The target is a TIGR03067 domain-containing protein from Gemmata.

Target sequence: MRIPLLTVLTTIALVLAPARGADETTEKELKRFQGEWKVVELTKDGETRKRDKLKDQAWSFKGDKLVPLDNKDDVATIKIDPSKKPAALDIIDKSGDRVESIYKFTGDDKLTICGQTDGKRPTEFAAKKGSGAMLFVLERVKK

Starting nanobody, numbered sequentially along the chain: QVQLQESGGGLVQPGGSLRLSCAASGTSIKGSIMGWYRQAPGKERELVASIGARGRTKYAESVEGRFTISRDNVKNTLYLQMNSLKPEDTAMYYCRDFFGLSWGQGTQVTVSS

Here is the predicted structure of the unmutated complex.
Amino acid sequence: MRIPLLTVLTTIALVLAPARGADETTEKELKRFQGEWKVVELTKDGETRKRDKLKDQAWSFKGDKLVPLDNKDDVATIKIDPSKKPAALDIIDKSGDRVESIYKFTGDDKLTICGQTDGKRPTEFAAKKGSGAMLFVLERVKK
Amino acid sequence: QVQLQESGGGLVQPGGSLRLSCAASGTSIKGSIMGWYRQAPGKERELVASIGARGRTKYAESVEGRFTISRDNVKNTLYLQMNSLKPEDTAMYYCRDFFGLSWGQGTQVTVSS
């Protein structure tokens, strides 16, 4: 009487699930940027300038583009990662250089951006003297 | 108060050279995204050269190989070296920060025989 040799074939199924939620979450977050925004505060090198000193400085976000309203040919590309803490925003200038930034929304109509142009991405919303950081506070222009 | 002051324009013969300066005061230009722009009479203002946050440069096709943008962080000054100048380069030249303020008055460049 022969006992059949049971061959245990362990099948490792490689489940290639598509990355879900990231593109939808990023696209939804990018929609929050859309429209025109007035710069109401700028802190650079430890000095804060408020609306009365900022003239008519305003930005428009259109898709993944950032456009200064007083110079519409000077277009930058943005890339966001809302999964990071703080949420990440990269601004890619016309030369292809990258400004590594962080952002936060306060409700639907206030946006804070802190960018670092000559160093690592900021970890806090501050632009201390000598840091090279720029801190922008923006308010949505309602139509 | 933040100011950008252009200088170094003038009258020059075709094939000549000029160096424009853009002196910044009240802010540092270190790591700024900056550009030189020009406007000829009856034409729209156009970007001539840009320097990115990390120093990468880009040029309009009409000036590539002839113009060089540079930044001196110690002098807090942006430059445009213009070589092999042509009559078509005649314009008012302006510097600007991408995140920046209102346009300045500029500096006139006139290329004429």

All structures and binding outcomes here are computed predictions, not measurements.

## Step 1

The template, the best design so far, begins as the starting nanobody and receives p.Ser28Asp + p.Gly55Ala + p.Gly100Thr. The original residues make backbone hydrogen bonds to target Lys44, Asp97 and Gln57, respectively. Predicted affinity is severely compromised, and no reliable pose emerges. The glycine sites may not tolerate side chains, but no substitution is isolated.

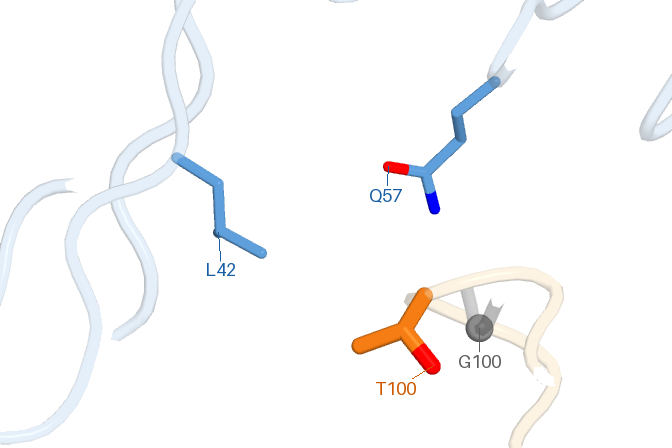
p.Gly100Thr, overlaid on the template pose near target Leu42 and Gln57, with the old side chain gray, the new orange and target residues blue. Dashes in these pictures mark polar contacts in a single prediction; the discussion ignores those that don't recur across predictions.

## Step 2

p.Ser50Phe replaces a CDR2 serine with no stable target contact. The modeled complex suggests tighter binding, and the variant becomes the template. The ring rests against target Asp93, Lys94 and Ser95, probably covering surface that serine cannot reach.

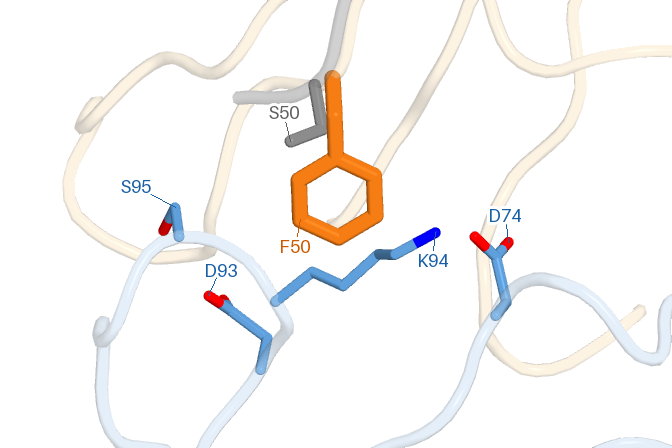
p.Ser50Phe beside target Asp93, Lys94 and Ser95.

## Step 3

p.Gly52Leu + p.Arg56Val alters CDR2, where Gly52 grazes target Asp93, Ser95 and Asp97, and Arg56 hydrogen-bonds to target Ser95 and salt-bridges target Asp97. Predicted binding is greatly weakened, with no dependable pose. Valine cannot form the salt bridge, and leucine may crowd the loop.

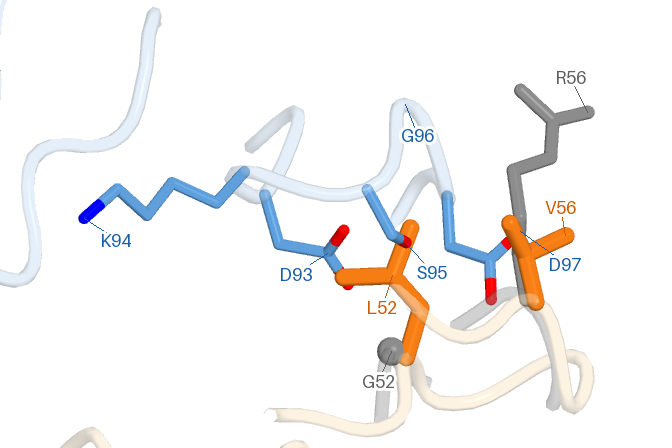
p.Gly52Leu + p.Arg56Val, overlaid on the template pose near target Asp93, Ser95 and Asp97.

## Step 4

p.Ser32Tyr enlarges a CDR1 residue that lightly contacts target Lys44 and Thr117. The prediction is a loss in binding. Tyrosine lies against target Lys44 and Met134, but the backbone hydrogen bonds of binder Ser28 and Gly100 disappear. In this template, accommodating the ring appears to cost more than it returns.

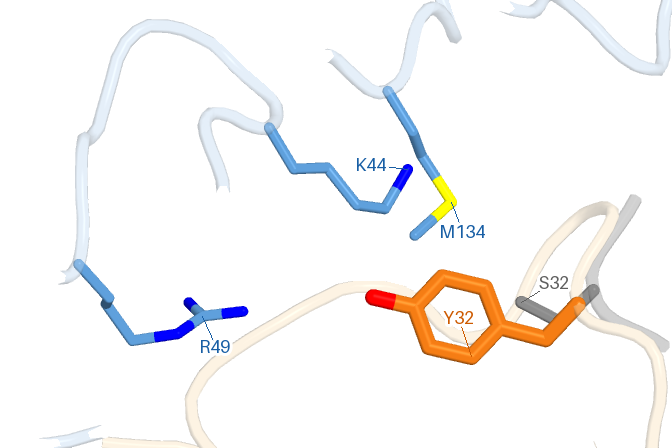
p.Ser32Tyr beside target Lys44, Arg49 and Met134.

## Step 5

In p.Gly31Asn + p.Ser32Tyr + p.Ala53Thr, the outgoing Gly31 bonds through its backbone to target Thr117, and Ala53 to target Asp93 and Asp97, while Ser32 skims target Lys44 and Thr117. The modeled interaction loses much of its strength. Asn31 adds contact with target Gly132, Tyr32 meets target Lys44 and Met134, and Thr53 touches target Thr117. Losing the backbone bonds at binder positions 28 and 53 and the salt bridge from binder Lys30 to target Asp118 may outweigh these additions.

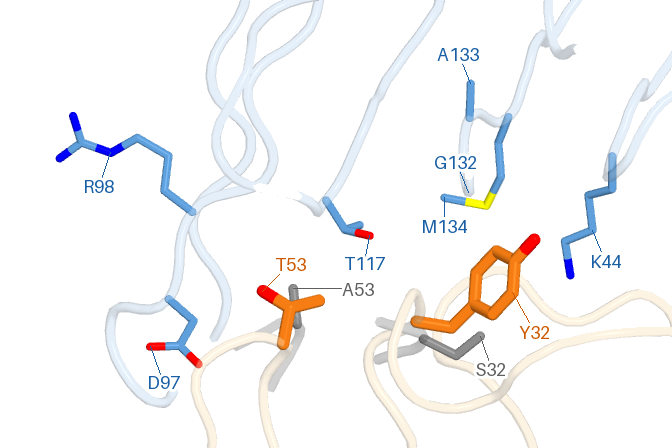
p.Ser32Tyr + p.Ala53Thr near target Lys44, Asp97, Thr117 and Met134.

## Step 6

p.Ser32Asn + p.Arg54Pro replaces the lightly engaged Ser32 and a CDR2 arginine that hydrogen-bonds to target Asp97 and Arg98. Predicted affinity falls sharply. Asn32 bonds to target Lys44, but Pro54 keeps only packing against target Asp97. Proline lacks both a backbone NH and arginine's side-chain donors, a plausible cause.

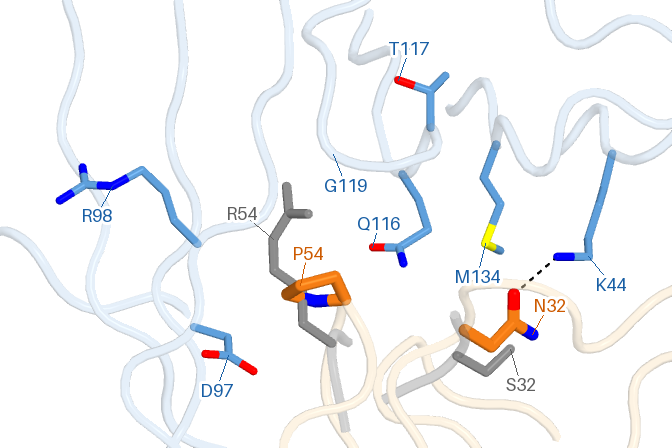
p.Ser32Asn + p.Arg54Pro near target Lys44, Asp97 and Arg98.

## Step 7

p.Arg56Tyr + p.Phe98Gly + p.Leu101Ser spans CDR2 and CDR3. Arg56 pairs with target Asp97, Phe98 sits against target Leu66, Pro68, Asp74 and Ala76, and the Leu101 backbone bonds to target Gln57. The model suggests much looser binding and settles on no clear pose. Removing a salt bridge and a well-packed ring together is the likely reason.

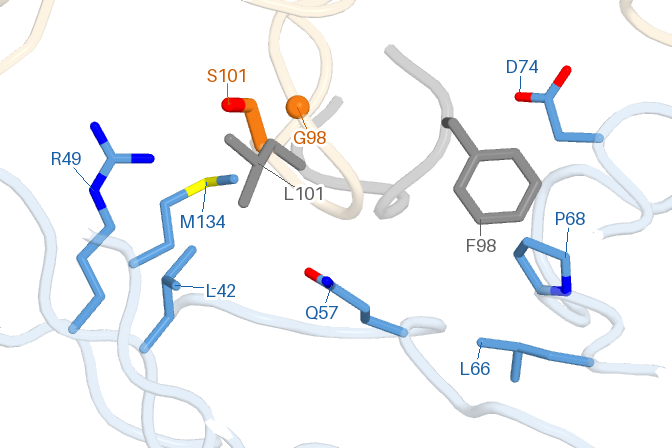
p.Phe98Gly + p.Leu101Ser near target Gln57, Leu66, Pro68 and Asp74.

## Step 8

p.Ile33Leu + p.Phe50Asp changes two residues that contact target Asp93, with Phe50 also covering target Lys94 and Ser95. Predicted binding is weakened. Leu33 keeps its contact, while Asp50 trades packing for a hydrogen bond to target Ser95, and binder Arg56 loses its salt bridge. A carboxylate probably suits this acidic patch poorly.

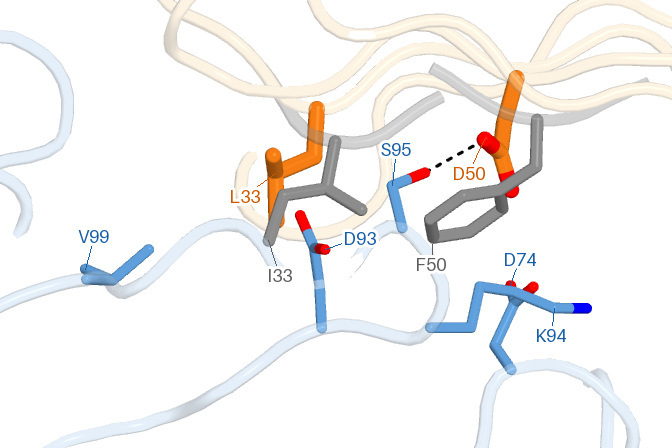
p.Ile33Leu + p.Phe50Asp near target Asp74, Asp93, Lys94 and Ser95.

## Step 9

p.Phe50Tyr + p.Gly52His + p.Ala53Gly alters CDR2, where Phe50 covers target Asp93 to Ser95, Gly52 lies close by, and the Ala53 backbone bonds to target Asp93 and Asp97. The computed result is a loss. Tyr50 finds no lasting contact, and His52 and Gly53 only brush the target, suggesting that the loop no longer seats closely.

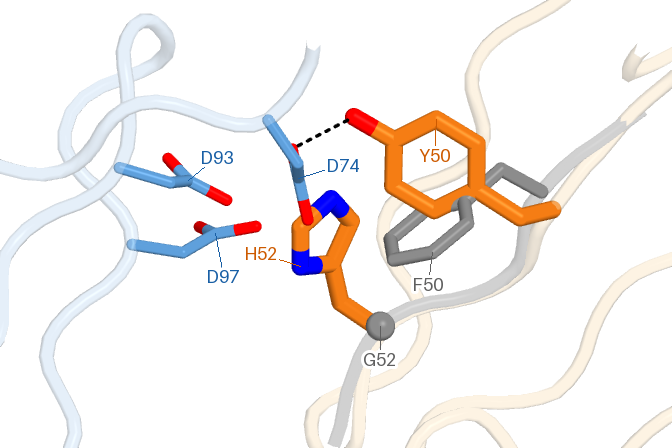
p.Phe50Tyr + p.Gly52His near target Asp74, Asp93 and Asp97, with the template overlaid on the variant's pose.

## Step 10

In p.Gly52Ser + p.Thr57Leu + p.Gly100Ser, the outgoing Gly52 skirts target Asp93, Ser95 and Asp97, Thr57 has no consistent contact, and the Gly100 backbone bonds to target Gln57. The predicted interaction loses strength against the template. Ser52 hydrogen-bonds to target Asp97, Leu57 remains unengaged, and Ser100 loses the backbone bond. Even small side chains may disturb these glycine sites.

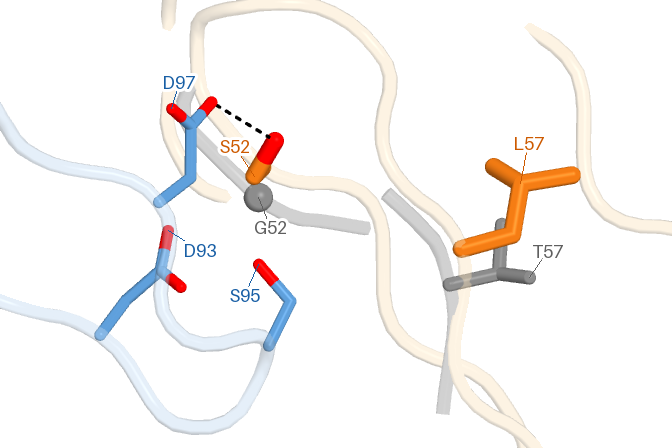
p.Gly52Ser + p.Thr57Leu near target Asp93, Ser95 and Asp97.

## Step 11

p.Ala53Thr + p.Phe99Leu changes Ala53, backbone-bonded to target Asp93 and Asp97, and CDR3 Phe99, set against target Trp59, Ile91 and Phe136. Predicted affinity improves, and both substitutions enter the template. Thr53 keeps the bond to target Asp97 and contacts target Thr117, while Leu99 meets target Trp59, Val99, Met134 and Phe136. Leucine may fit this hydrophobic patch more easily, though its contribution is not isolated.

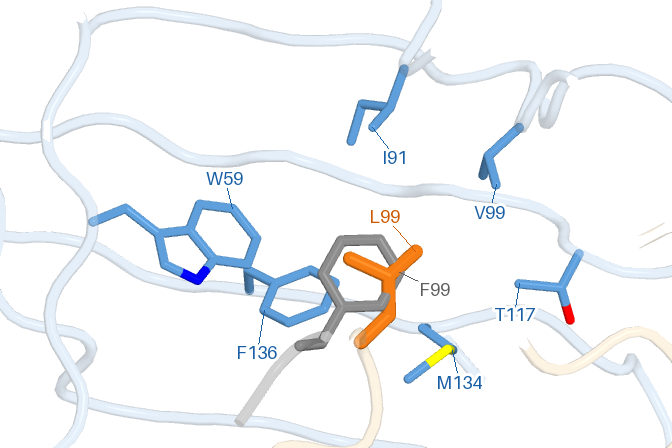
p.Phe99Leu among target Trp59, Ile91, Val99, Met134 and Phe136.

## Step 12

p.Gly31Asn + p.Leu101Gly replaces Gly31, in marginal contact with target Thr117 and Asp118, and Leu101, now nestled among target Val39, Leu42, Leu54, Gln57, Trp59 and Phe136. The modeled complex suggests tighter binding, and both are retained. Asn31 contacts target Thr117 and hydrogen-bonds to target Asp118, and the binder Leu99 backbone bonds to target Gln57. These additions may help, but the contacts do not explain why losing so much leucine packing is tolerated.

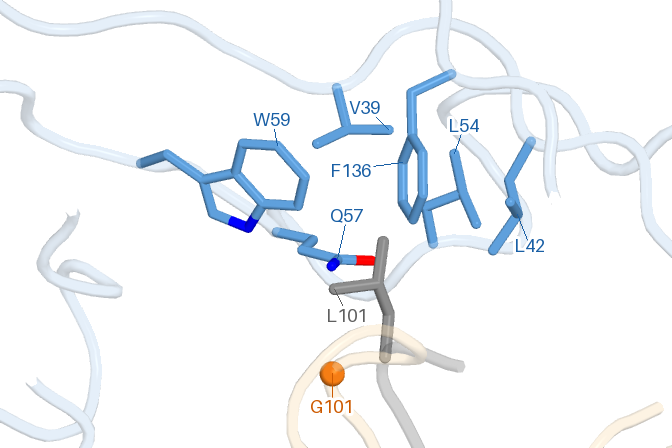
p.Leu101Gly near target Leu42, Leu54, Gln57, Trp59 and Phe136.

## Step 13

In p.Ser32Tyr + p.Phe50Ser + p.Lys58Tyr, the outgoing Ser32 grazes target Lys44, Phe50 covers target Asp93 to Ser95, and Lys58 leans on target Lys94. Predicted binding improves, and this variant becomes the template. The pose shifts, with Tyr32 hydrogen-bonding to target Asp45 and lying against target Lys44, Gly132 and Met134. Tyr58 bonds to target Lys94 and covers it and target Ser95, perhaps taking over from Phe50, as Ser50 makes little contact. The altered pose may explain why Tyr32 fares differently than in step 4.

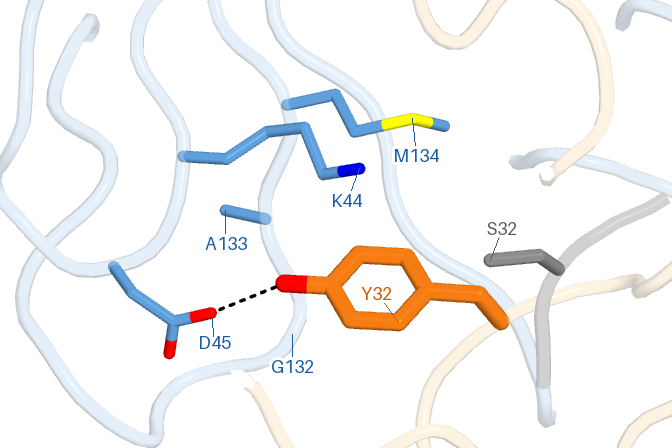
p.Ser32Tyr near target Lys44, Asp45, Gly132 and Met134.

## Step 14

p.Ile33Tyr + p.Arg56Tyr replaces Ile33, which contacts target Asp97 and Thr117, and Arg56, which salt-bridges target Asp97 and bonds to the backbone of target Ser95 and Gly96. The prediction is a large loss. Tyr33 contacts target Asp93 instead, and Tyr56 merely rests against target Asp97. The missing charge probably contributes, since every variant lacking Arg56 fares badly, although each carries other substitutions.

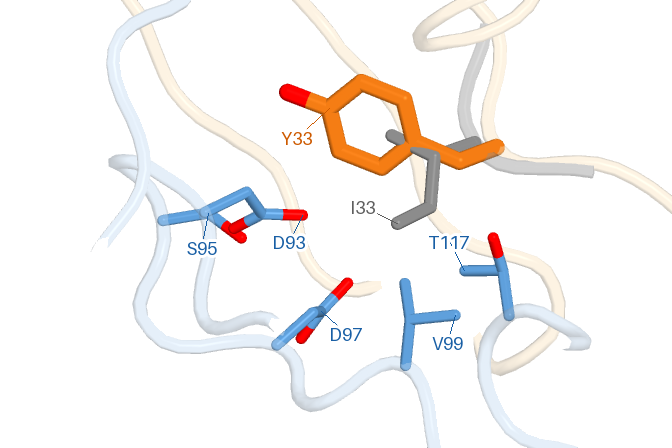
p.Ile33Tyr near target Asp93, Asp97 and Thr117.

## Step 15

p.Tyr32Asn removes the ring that contacts target Lys44, Gly132 and Met134 and bonds to target Asp45. The modeled interaction loses strength. Asparagine offers only a hydrogen bond to target Lys44, suggesting that tyrosine's reach and bulk matter in this pose.

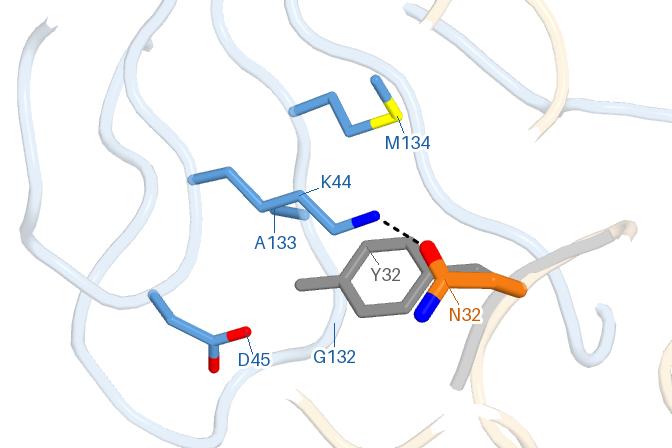
p.Tyr32Asn near target Lys44, Asp45, Gly132 and Met134.

## Step 16

p.Thr57Ser trims a CDR2 residue in slight contact with target Ser95. Predicted affinity is essentially conserved, and the template keeps threonine. Serine is equally peripheral, so the methyl group probably contributes little.

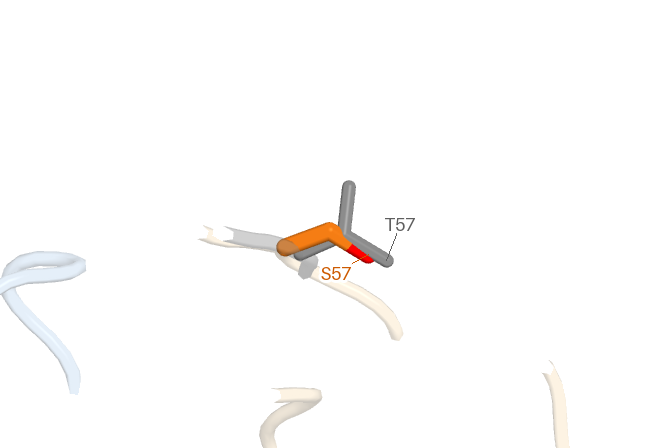
p.Thr57Ser, with no target residue close enough to draw.

## What the target favors

The best design is the step 13 variant, p.Gly31Asn + p.Ser32Tyr + p.Ala53Thr + p.Lys58Tyr + p.Phe99Leu + p.Leu101Gly relative to the start. It is predicted to bind far better than the starting nanobody, with a confidently modeled interface.

Final sequence: QVQLQESGGGLVQPGGSLRLSCAASGTSIKNYIMGWYRQAPGKERELVASIGTRGRTYYAESVEGRFTISRDNVKNTLYLQMNSLKPEDTAMYYCRDFLGGSWGQGTQVTVSS

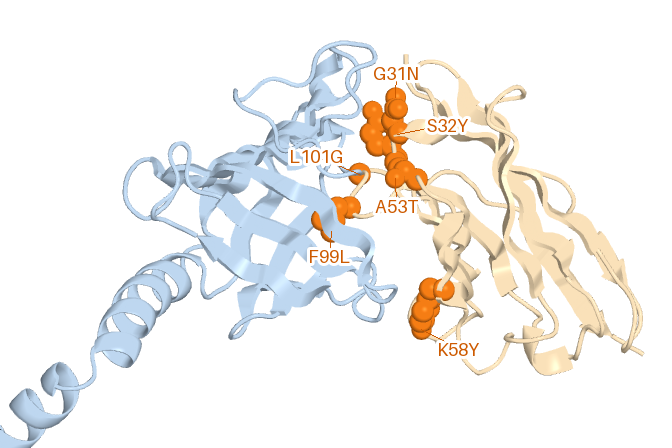
The final complex, with the target pale blue, the binder pale orange and side chains that differ from the start as orange spheres.

The predictions favor a hydrophobic CDR3 center, with binder Phe98 against target Ile91 and Val99, and binder Leu99 against target Trp59, Pro68, Ile91 and Phe136. Around it they favor complementary charges: binder Arg54, Arg56 and Arg96 pair with target Asp118, Asp97 and Asp70, and binder Asp97 with target Lys44. Framework Tyr37 and Trp103 add packing and hydrogen bonds along the target loop from Asp70 to Asp74.

An aromatic ring beside target Lys94 and Ser95 is favored, supplied by Phe50 or, in the final pose, Tyr58. Tyrosine at binder position 32 is favored when it can reach target Asp45. Asn31, Thr53 and Gly101 suit the final design, but none is tested alone.

The predictions disfavor replacing binder Arg56 or Phe98, placing proline at 54 or aspartate at 50, and adding side chains at glycines 52, 55 and 100. These cautions are tentative because each rests on combined substitutions.